Designing a small helical binder for GrpE

The site on GrpE, a co-chaperone from Bacillota, posed a problem of mixed chemistry. Its helices displayed aromatic and aliphatic side chains among charged and polar ones, so a binder had to cover a greasy surface without stranding a charge or crowding the helices apart.

Target sequence: MSKKKKEETHLEQTSEPIRKDAQETKPAEADIVSAEAELKQVLLKSQERAEQMERDLGASKDQYLRLAAEYDNFRKRSQKERESAYQDAWADAVSRLLPVYDNLERALGQPTKDEAYRKGVELTMAQLSEIFEKMGVREIPAQGSAFDPAFHNAVMHTEDPSLGDGVVAEVFQKGFLLGDKVIRTAMVKVAN

Starting binder, 63 residues: MDEIKFELLKVIVNAAFLLAKNKEEEEEGKKEAVEFYEKLFGDDDLEEFKKELEKIFEEARKQ

Nothing was measured in a laboratory: all structures and outcomes here are computed predictions. Each design was made from the best binder so far, the incumbent, and compared with it.

At the start, the binder's first helix laid I4, L8, V11, I12, L18 and L19 along the target, while its E7 formed a salt bridge with target K134. The second helix contributed F36 and K39.

Design 1. Applied to the incumbent, V11I/L40A was predicted to disfavor binding strongly. Binder V11 had packed against target Q127 and L128, while L40, in the second helix, had only grazed target W90. The variant could not be placed with confidence. Isoleucine adds a carbon and alanine removes most of a side chain, but their effects could not be separated.

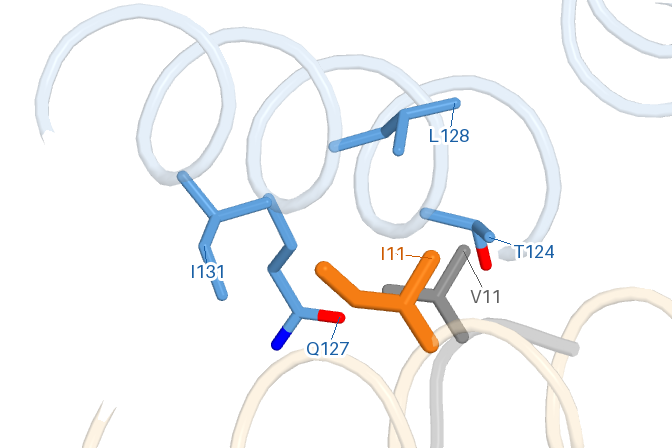
V11I beside target T124, Q127, L128 and I131, with the old side chain gray, the new one orange and target residues blue. In every panel, a dashed line is a polar contact in that particular model; a bond that most other predictions lack is treated as absent in the text.

Design 2. The E7F/A15I/L18M change seemed to hurt predicted binding badly, and no reliable pose emerged. In the first helix, E7 had lain against target I131 and paired with K134, A15 had lightly touched target V100, L104 and T124, and L18 had packed against target Y117, G120 and V121. Losing the salt bridge, crowding position 15 or substituting flexible methionine could each have contributed.

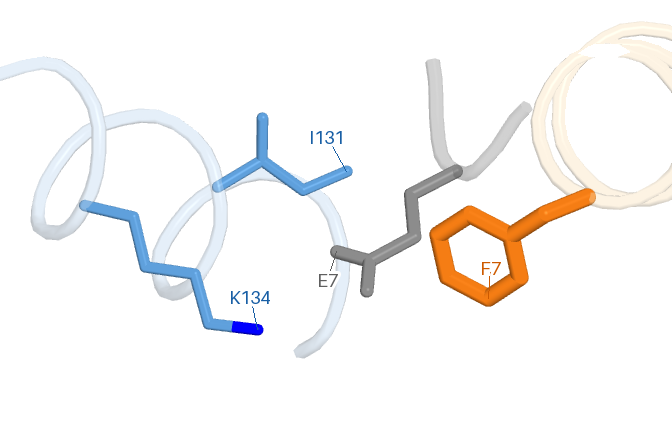
E7F near target I131 and K134, with the variant laid onto the earlier pose.

Design 3. For N14M, the computed verdict was an impaired binder. Binder N14 had made only glancing contact with target T124 and Q127, and the variant's placement was uncertain. A short polar amide may have suited those polar neighbors better than a longer, greasy side chain.

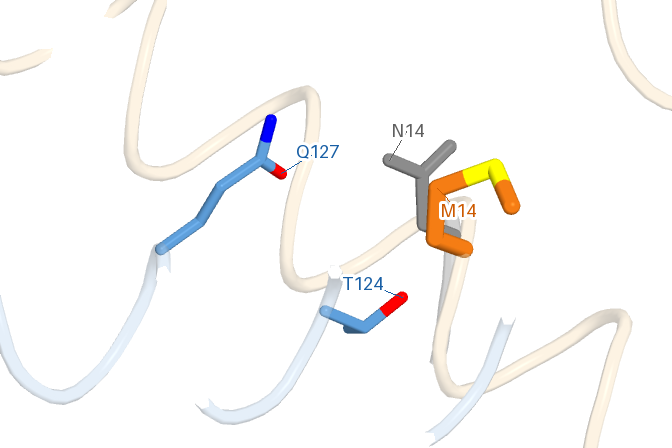
N14M beside target T124 and Q127.

Design 4. With V11L, predicted affinity fell sharply, and the complex lacked a dependable pose. This replacement stood alone, so the loss belonged to position 11. Leucine is larger than valine and branches farther from the backbone, which suggested that the space against target Q127 and L128 demanded a particular shape as well as hydrophobicity.

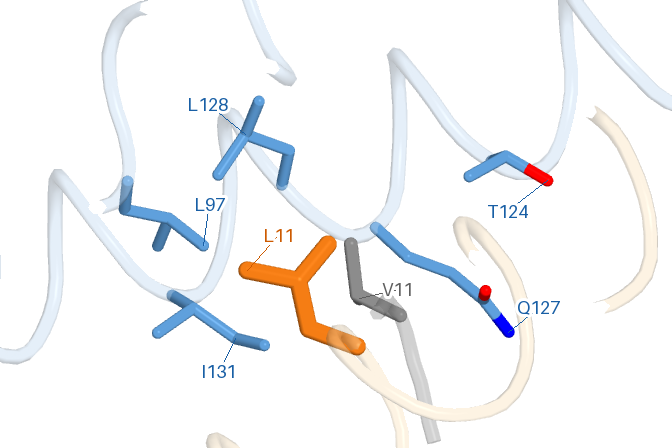
V11L among target L97, T124, Q127, L128 and I131.

Design 5. F36M disfavored binding in the prediction. From the second helix, binder F36 had packed against target L97; with methionine there, no convincing arrangement was found. A flat, rigid ring probably offered that leucine a better surface than a flexible chain did.

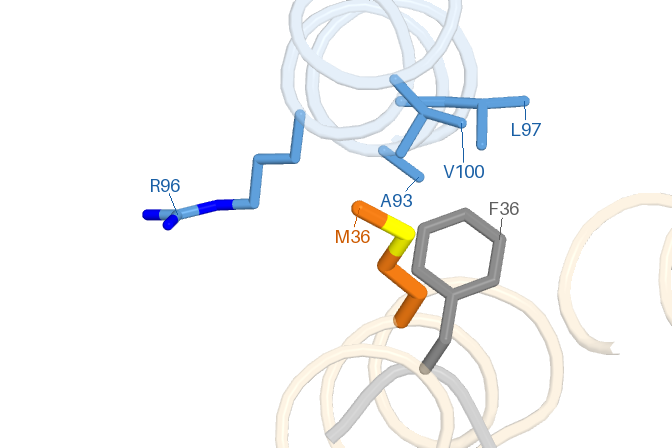
F36M near target A93, R96, L97 and V100.

Design 6. The M1S change appeared to help predicted binding greatly, and this design became the incumbent. At the binder's N-terminus, methionine had brushed target Y86 and W90, whereas serine brushed only W90. These contacts did not explain so large a gain. Serine often caps the start of a helix, so it may have steadied the binder itself.

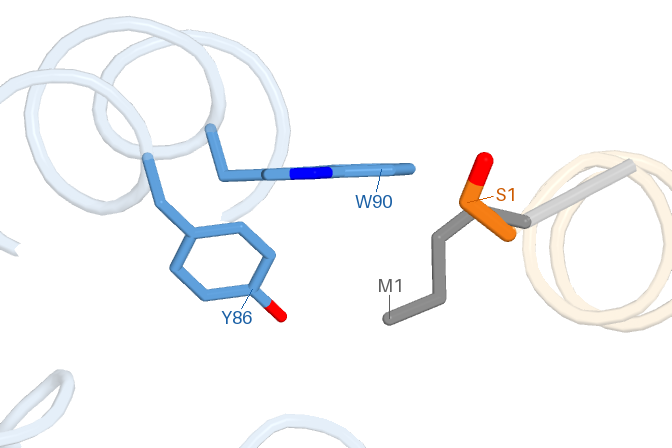
M1S beside target Y86 and W90.

Design 7. N14M, now on the S1 background, was judged a severely impaired binder by the prediction. This time a pose was available: methionine still grazed target T124 but lost the asparagine's light contact with Q127. That small difference hardly accounted for the size of the drop, but methionine had now fared worse on both backgrounds.

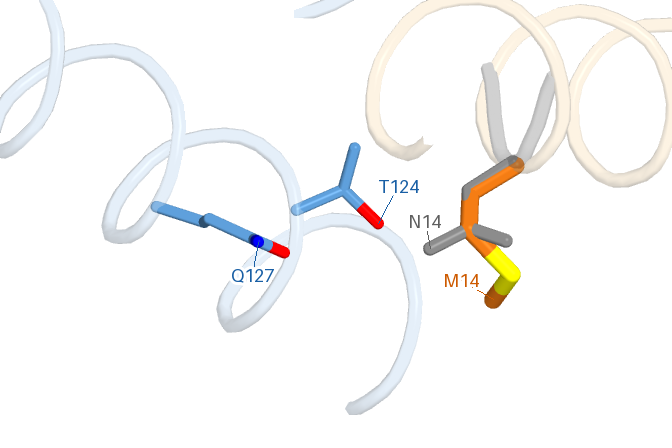
N14M, on the S1 background, beside target T124 and Q127.

Design 8. For K39F/K55R, expected affinity rose, and both replacements entered the incumbent. Binder K39 had formed a salt bridge with target D92 while sitting near the like charge of R96. Phenylalanine instead packed against target D92, A93 and R96, plausibly using their nonpolar portions while removing the repulsion. Position 55, in the third helix, had no steady target contact before or after. Binder A15 gained packing against target L104, while binder L8 and L40 lost theirs against target W90, as did binder F36 against target A93. F39 was the likelier cause of the gain, though it was not tested alone.

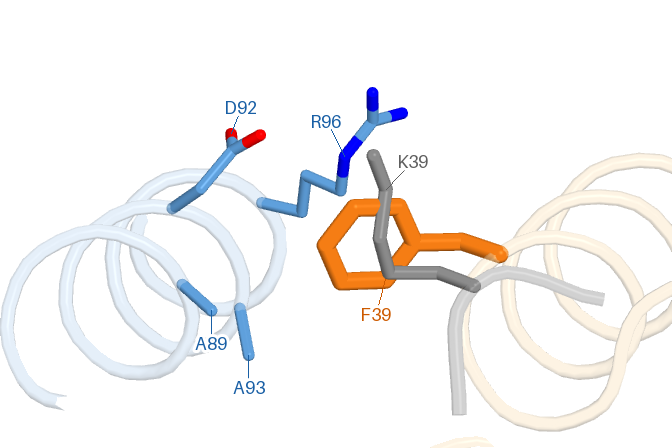
K39F beside target A89, D92, A93 and R96.

Design 9. Applied to the incumbent, A15W/F36M/F39Y weighed heavily against predicted binding and left the pose unresolved. Binder A15 had rested against target L104, where tryptophan would need far more room. F36M, already unfavorable alone, removed the ring lying against target R96 and L97. The hydroxyl added at position 39 could not be judged in such company.

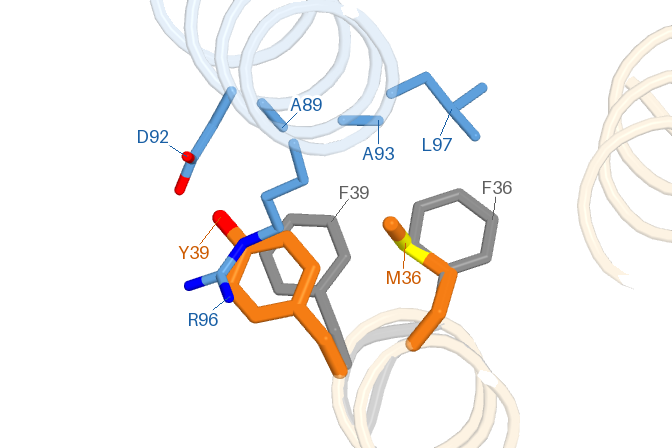
F39Y and F36M near target D92, A93, R96 and L97, with the variant laid onto the earlier pose.

Design 10. The S1Y/A15V/F39K change seemed to do great harm to predicted binding, and no trustworthy complex was obtained. It put a bulky ring at the N-terminus near target Y86 and W90, enlarged the residue facing target L104, and returned a positive charge beside target R96. Earlier incumbents had accommodated K39, so that reversal was unlikely to be the whole explanation.

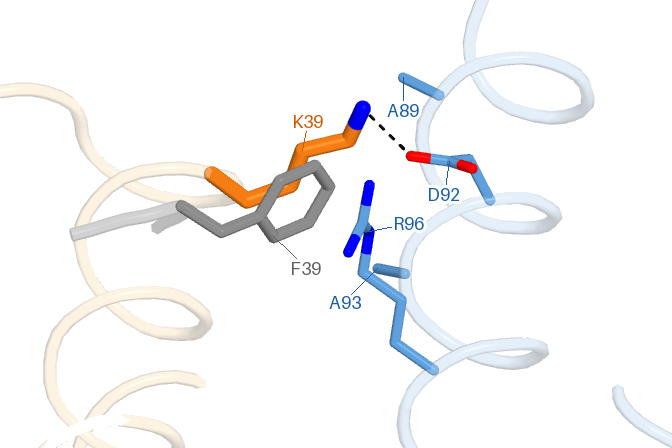
F39K beside target A89, D92, A93 and R96.

Design 11. For I4R/L8T/L18M, the computed verdict was a much weaker binder, with no credible pose. Binder I4 had packed against target W90 and M135, L8 against target L97, I131 and M135, and L18 against target G120 and V121. Bringing a charge and a small polar group onto the hydrophobic patch was probably costly, although the part played by M18 remained unknown.

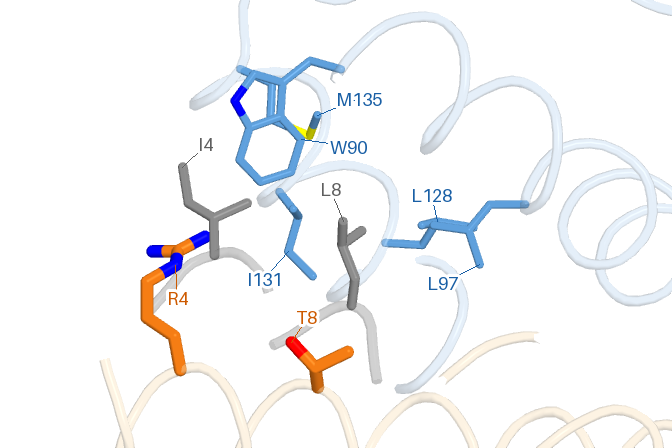
L8T and I4R near target W90, L97, I131 and M135, with the variant laid onto the earlier pose.

Design 12. With E7S/N14K/A15V, modelled affinity dropped steeply. Binder S7 kept contact with target I131 but lost the salt bridge to K134. K14 formed a hydrogen bond with target Q127, and V15 packed against target V100 as well as L104. Elsewhere, binder L19 gained packing against target Y117, while binder V11 lost its packing against target Q127. The new contacts evidently did not compensate for the lost charge pair or an altered fit.

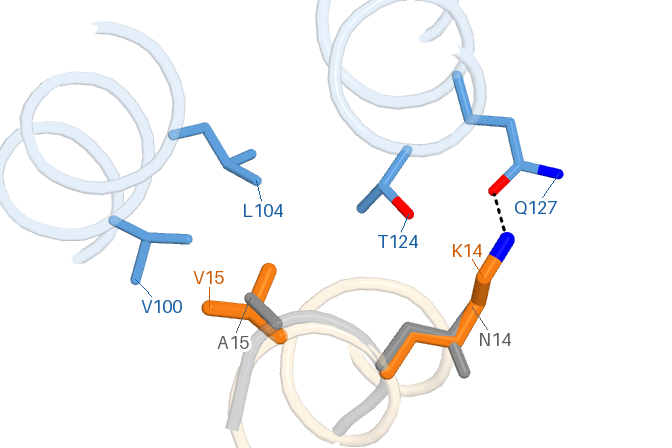
A15V and N14K beside target V100, L104, T124 and Q127.

Design 13. I12A/A33V/D45K favored binding in the prediction, and all three replacements were carried forward. Binder I12 had packed against target L97 and V100, whereas alanine only grazed L97. Neither position 33, in the second helix, nor position 45, in a loop, steadily touched the target before or after. The contacts therefore did not explain the gain. A smaller residue at 12 and a larger one at 33 may have repacked the binder, or the charge reversal may have helped.

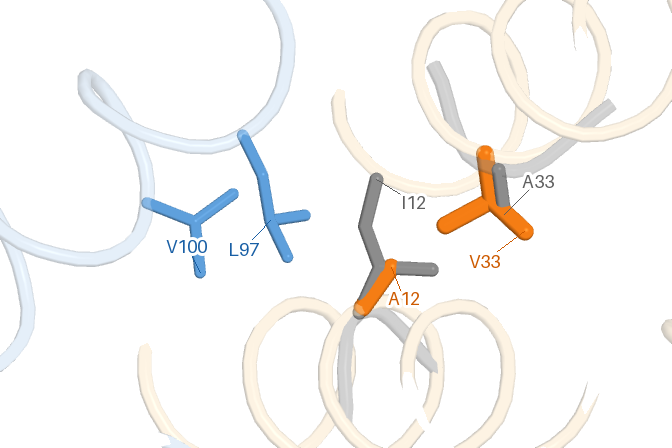
I12A and A33V, with target L97 and V100.

Design 14. The K5T/V11E/L40F change appeared to hurt predicted binding considerably. Binder K5 had packed against target W90, which threonine scarcely reached. E11 retained contact with target Q127 but lost L128, and a carboxylate so near hydrophobic residues would be costly to strip of water. F40 packed against target W90 and A93, where leucine had merely brushed A93, but binder F36 lost its packing against target R96.

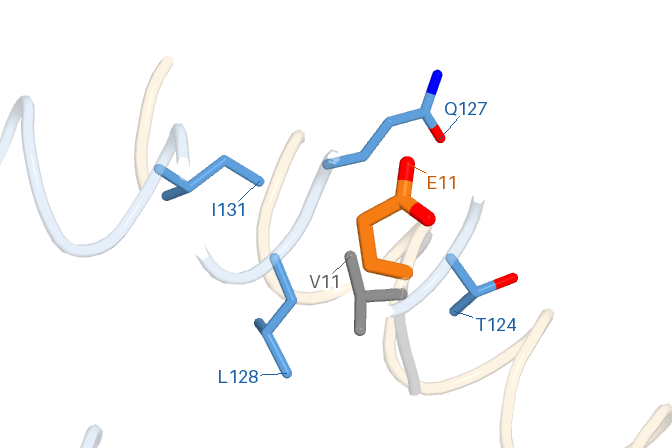
V11E among target T124, Q127, L128 and I131.

Design 15. E7D/A15G/F39S was assessed as a greatly impaired binder in the model. All three side chains became smaller. Binder D7 still met target I131 but no longer paired with K134, suggesting that reach mattered as well as charge. G15 lost packing against target L104 and only skimmed V100 and T124; glycine also tends to loosen helices. S39 kept target R96 but gave up D92 and A93.

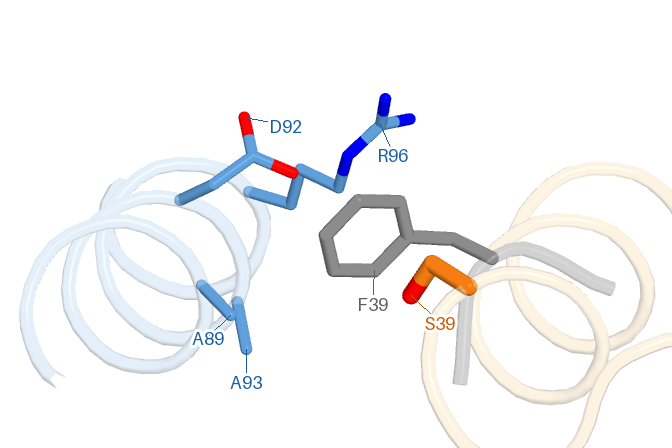
F39S beside target A89, D92, A93 and R96.

Design 16. For K5W/E7I/N14T, predicted affinity fell a long way, and the pose shifted. Binder W5 reached beyond target W90 to A93 and M135, while binder I4 lost its packing against that tryptophan. I7 kept target I131 without the salt bridge. T14 grazed target Y64 and T124, and binder F6 newly met target A68. The large ring may have displaced the first helix, though its effect was not isolated.

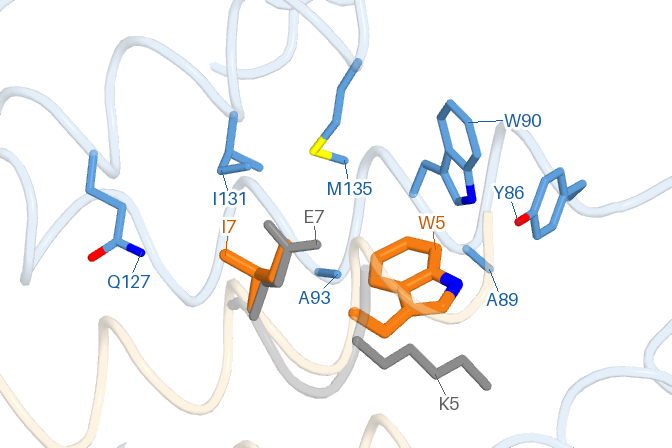
K5W and E7I near target W90, A93, I131 and M135, with the old binder laid onto the new pose.

Design 17. Applied to the incumbent, E7W/L18F was expected to disfavor binding strongly. Binder W7 packed against target I131 and K134 but could not form a salt bridge. F18 lay against target G120, as leucine had, and binder N14 gained a hydrogen bond to target Q127. Aromatic bulk seemed a poor exchange for the charge pair, although F18 might have shared the blame.

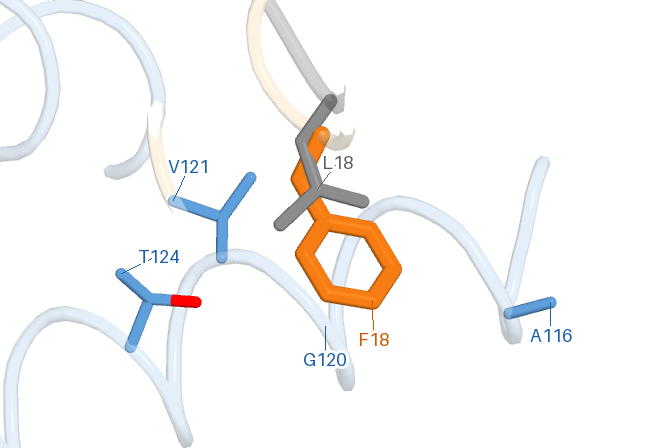
L18F beside target A116, G120, V121 and T124.

Design 18. The E7T/L8K/F39Q change seemed very damaging to predicted binding, and the binder could not be reliably positioned. It removed the partner of target K134, put a charge where binder L8 had packed against target W90, L97, I131 and M135, and took away the ring covering target D92, A93 and R96. Any of these might have been costly.

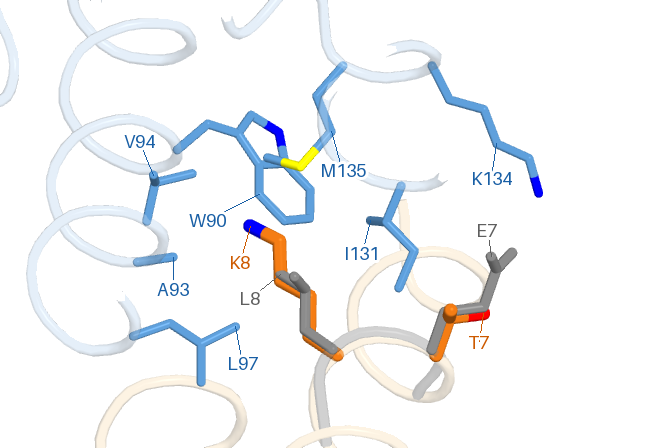
L8K and E7T near target W90, L97, I131, K134 and M135, with the variant laid onto the earlier pose.

Design 13 remained the best overall. It carried M1S/I12A/A33V/K39F/D45K/K55R, had a confidently modelled interface, and was predicted to bind far better than the starting binder.

Final binder: SDEIKFELLKVAVNAAFLLAKNKEEEEEGKKEVVEFYEFLFGDDKLEEFKKELERIFEEARKQ

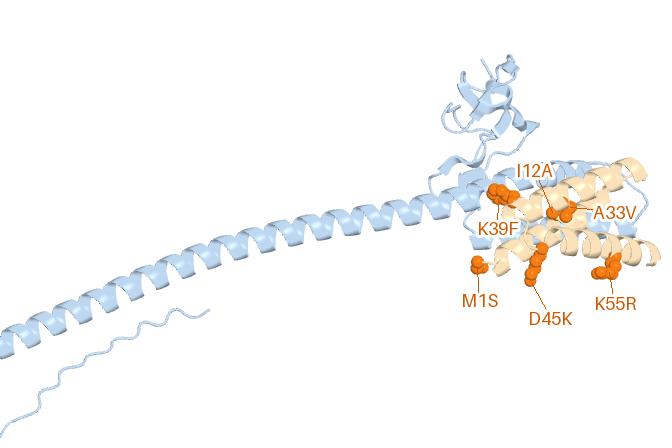
The final complex, with the target pale blue, the binder pale orange and side chains that differ from the start as orange spheres.

The predictions favored a closely fitted, mostly aliphatic face on the binder's first helix. I4 and L8 covered the target patch of W90, L97, I131 and M135, with K5 also lying against W90. Farther along, binder V11 met target Q127 and L128, A15 met L104, L18 met G120, and L19 met N103 and L104. The second helix supplied aromatic rings, F36 against target R96 and L97, and F39 against target D92, A93 and R96.

Among polar residues, the predictions favored a small serine at binder position 1, asparagine over methionine at 14, and a glutamate at 7 long enough to reach target K134. Every design lacking E7 fared much worse, though each carried other replacements too.

The clearest things to avoid, from single replacements, were leucine at binder position 11 and methionine at 14 or 36. Combined replacements also argued against charges at 4, 8 or 11 and anything larger or smaller than alanine at 15. Extra contacts did not ensure better predicted binding, and the best design had only an alanine at position 12.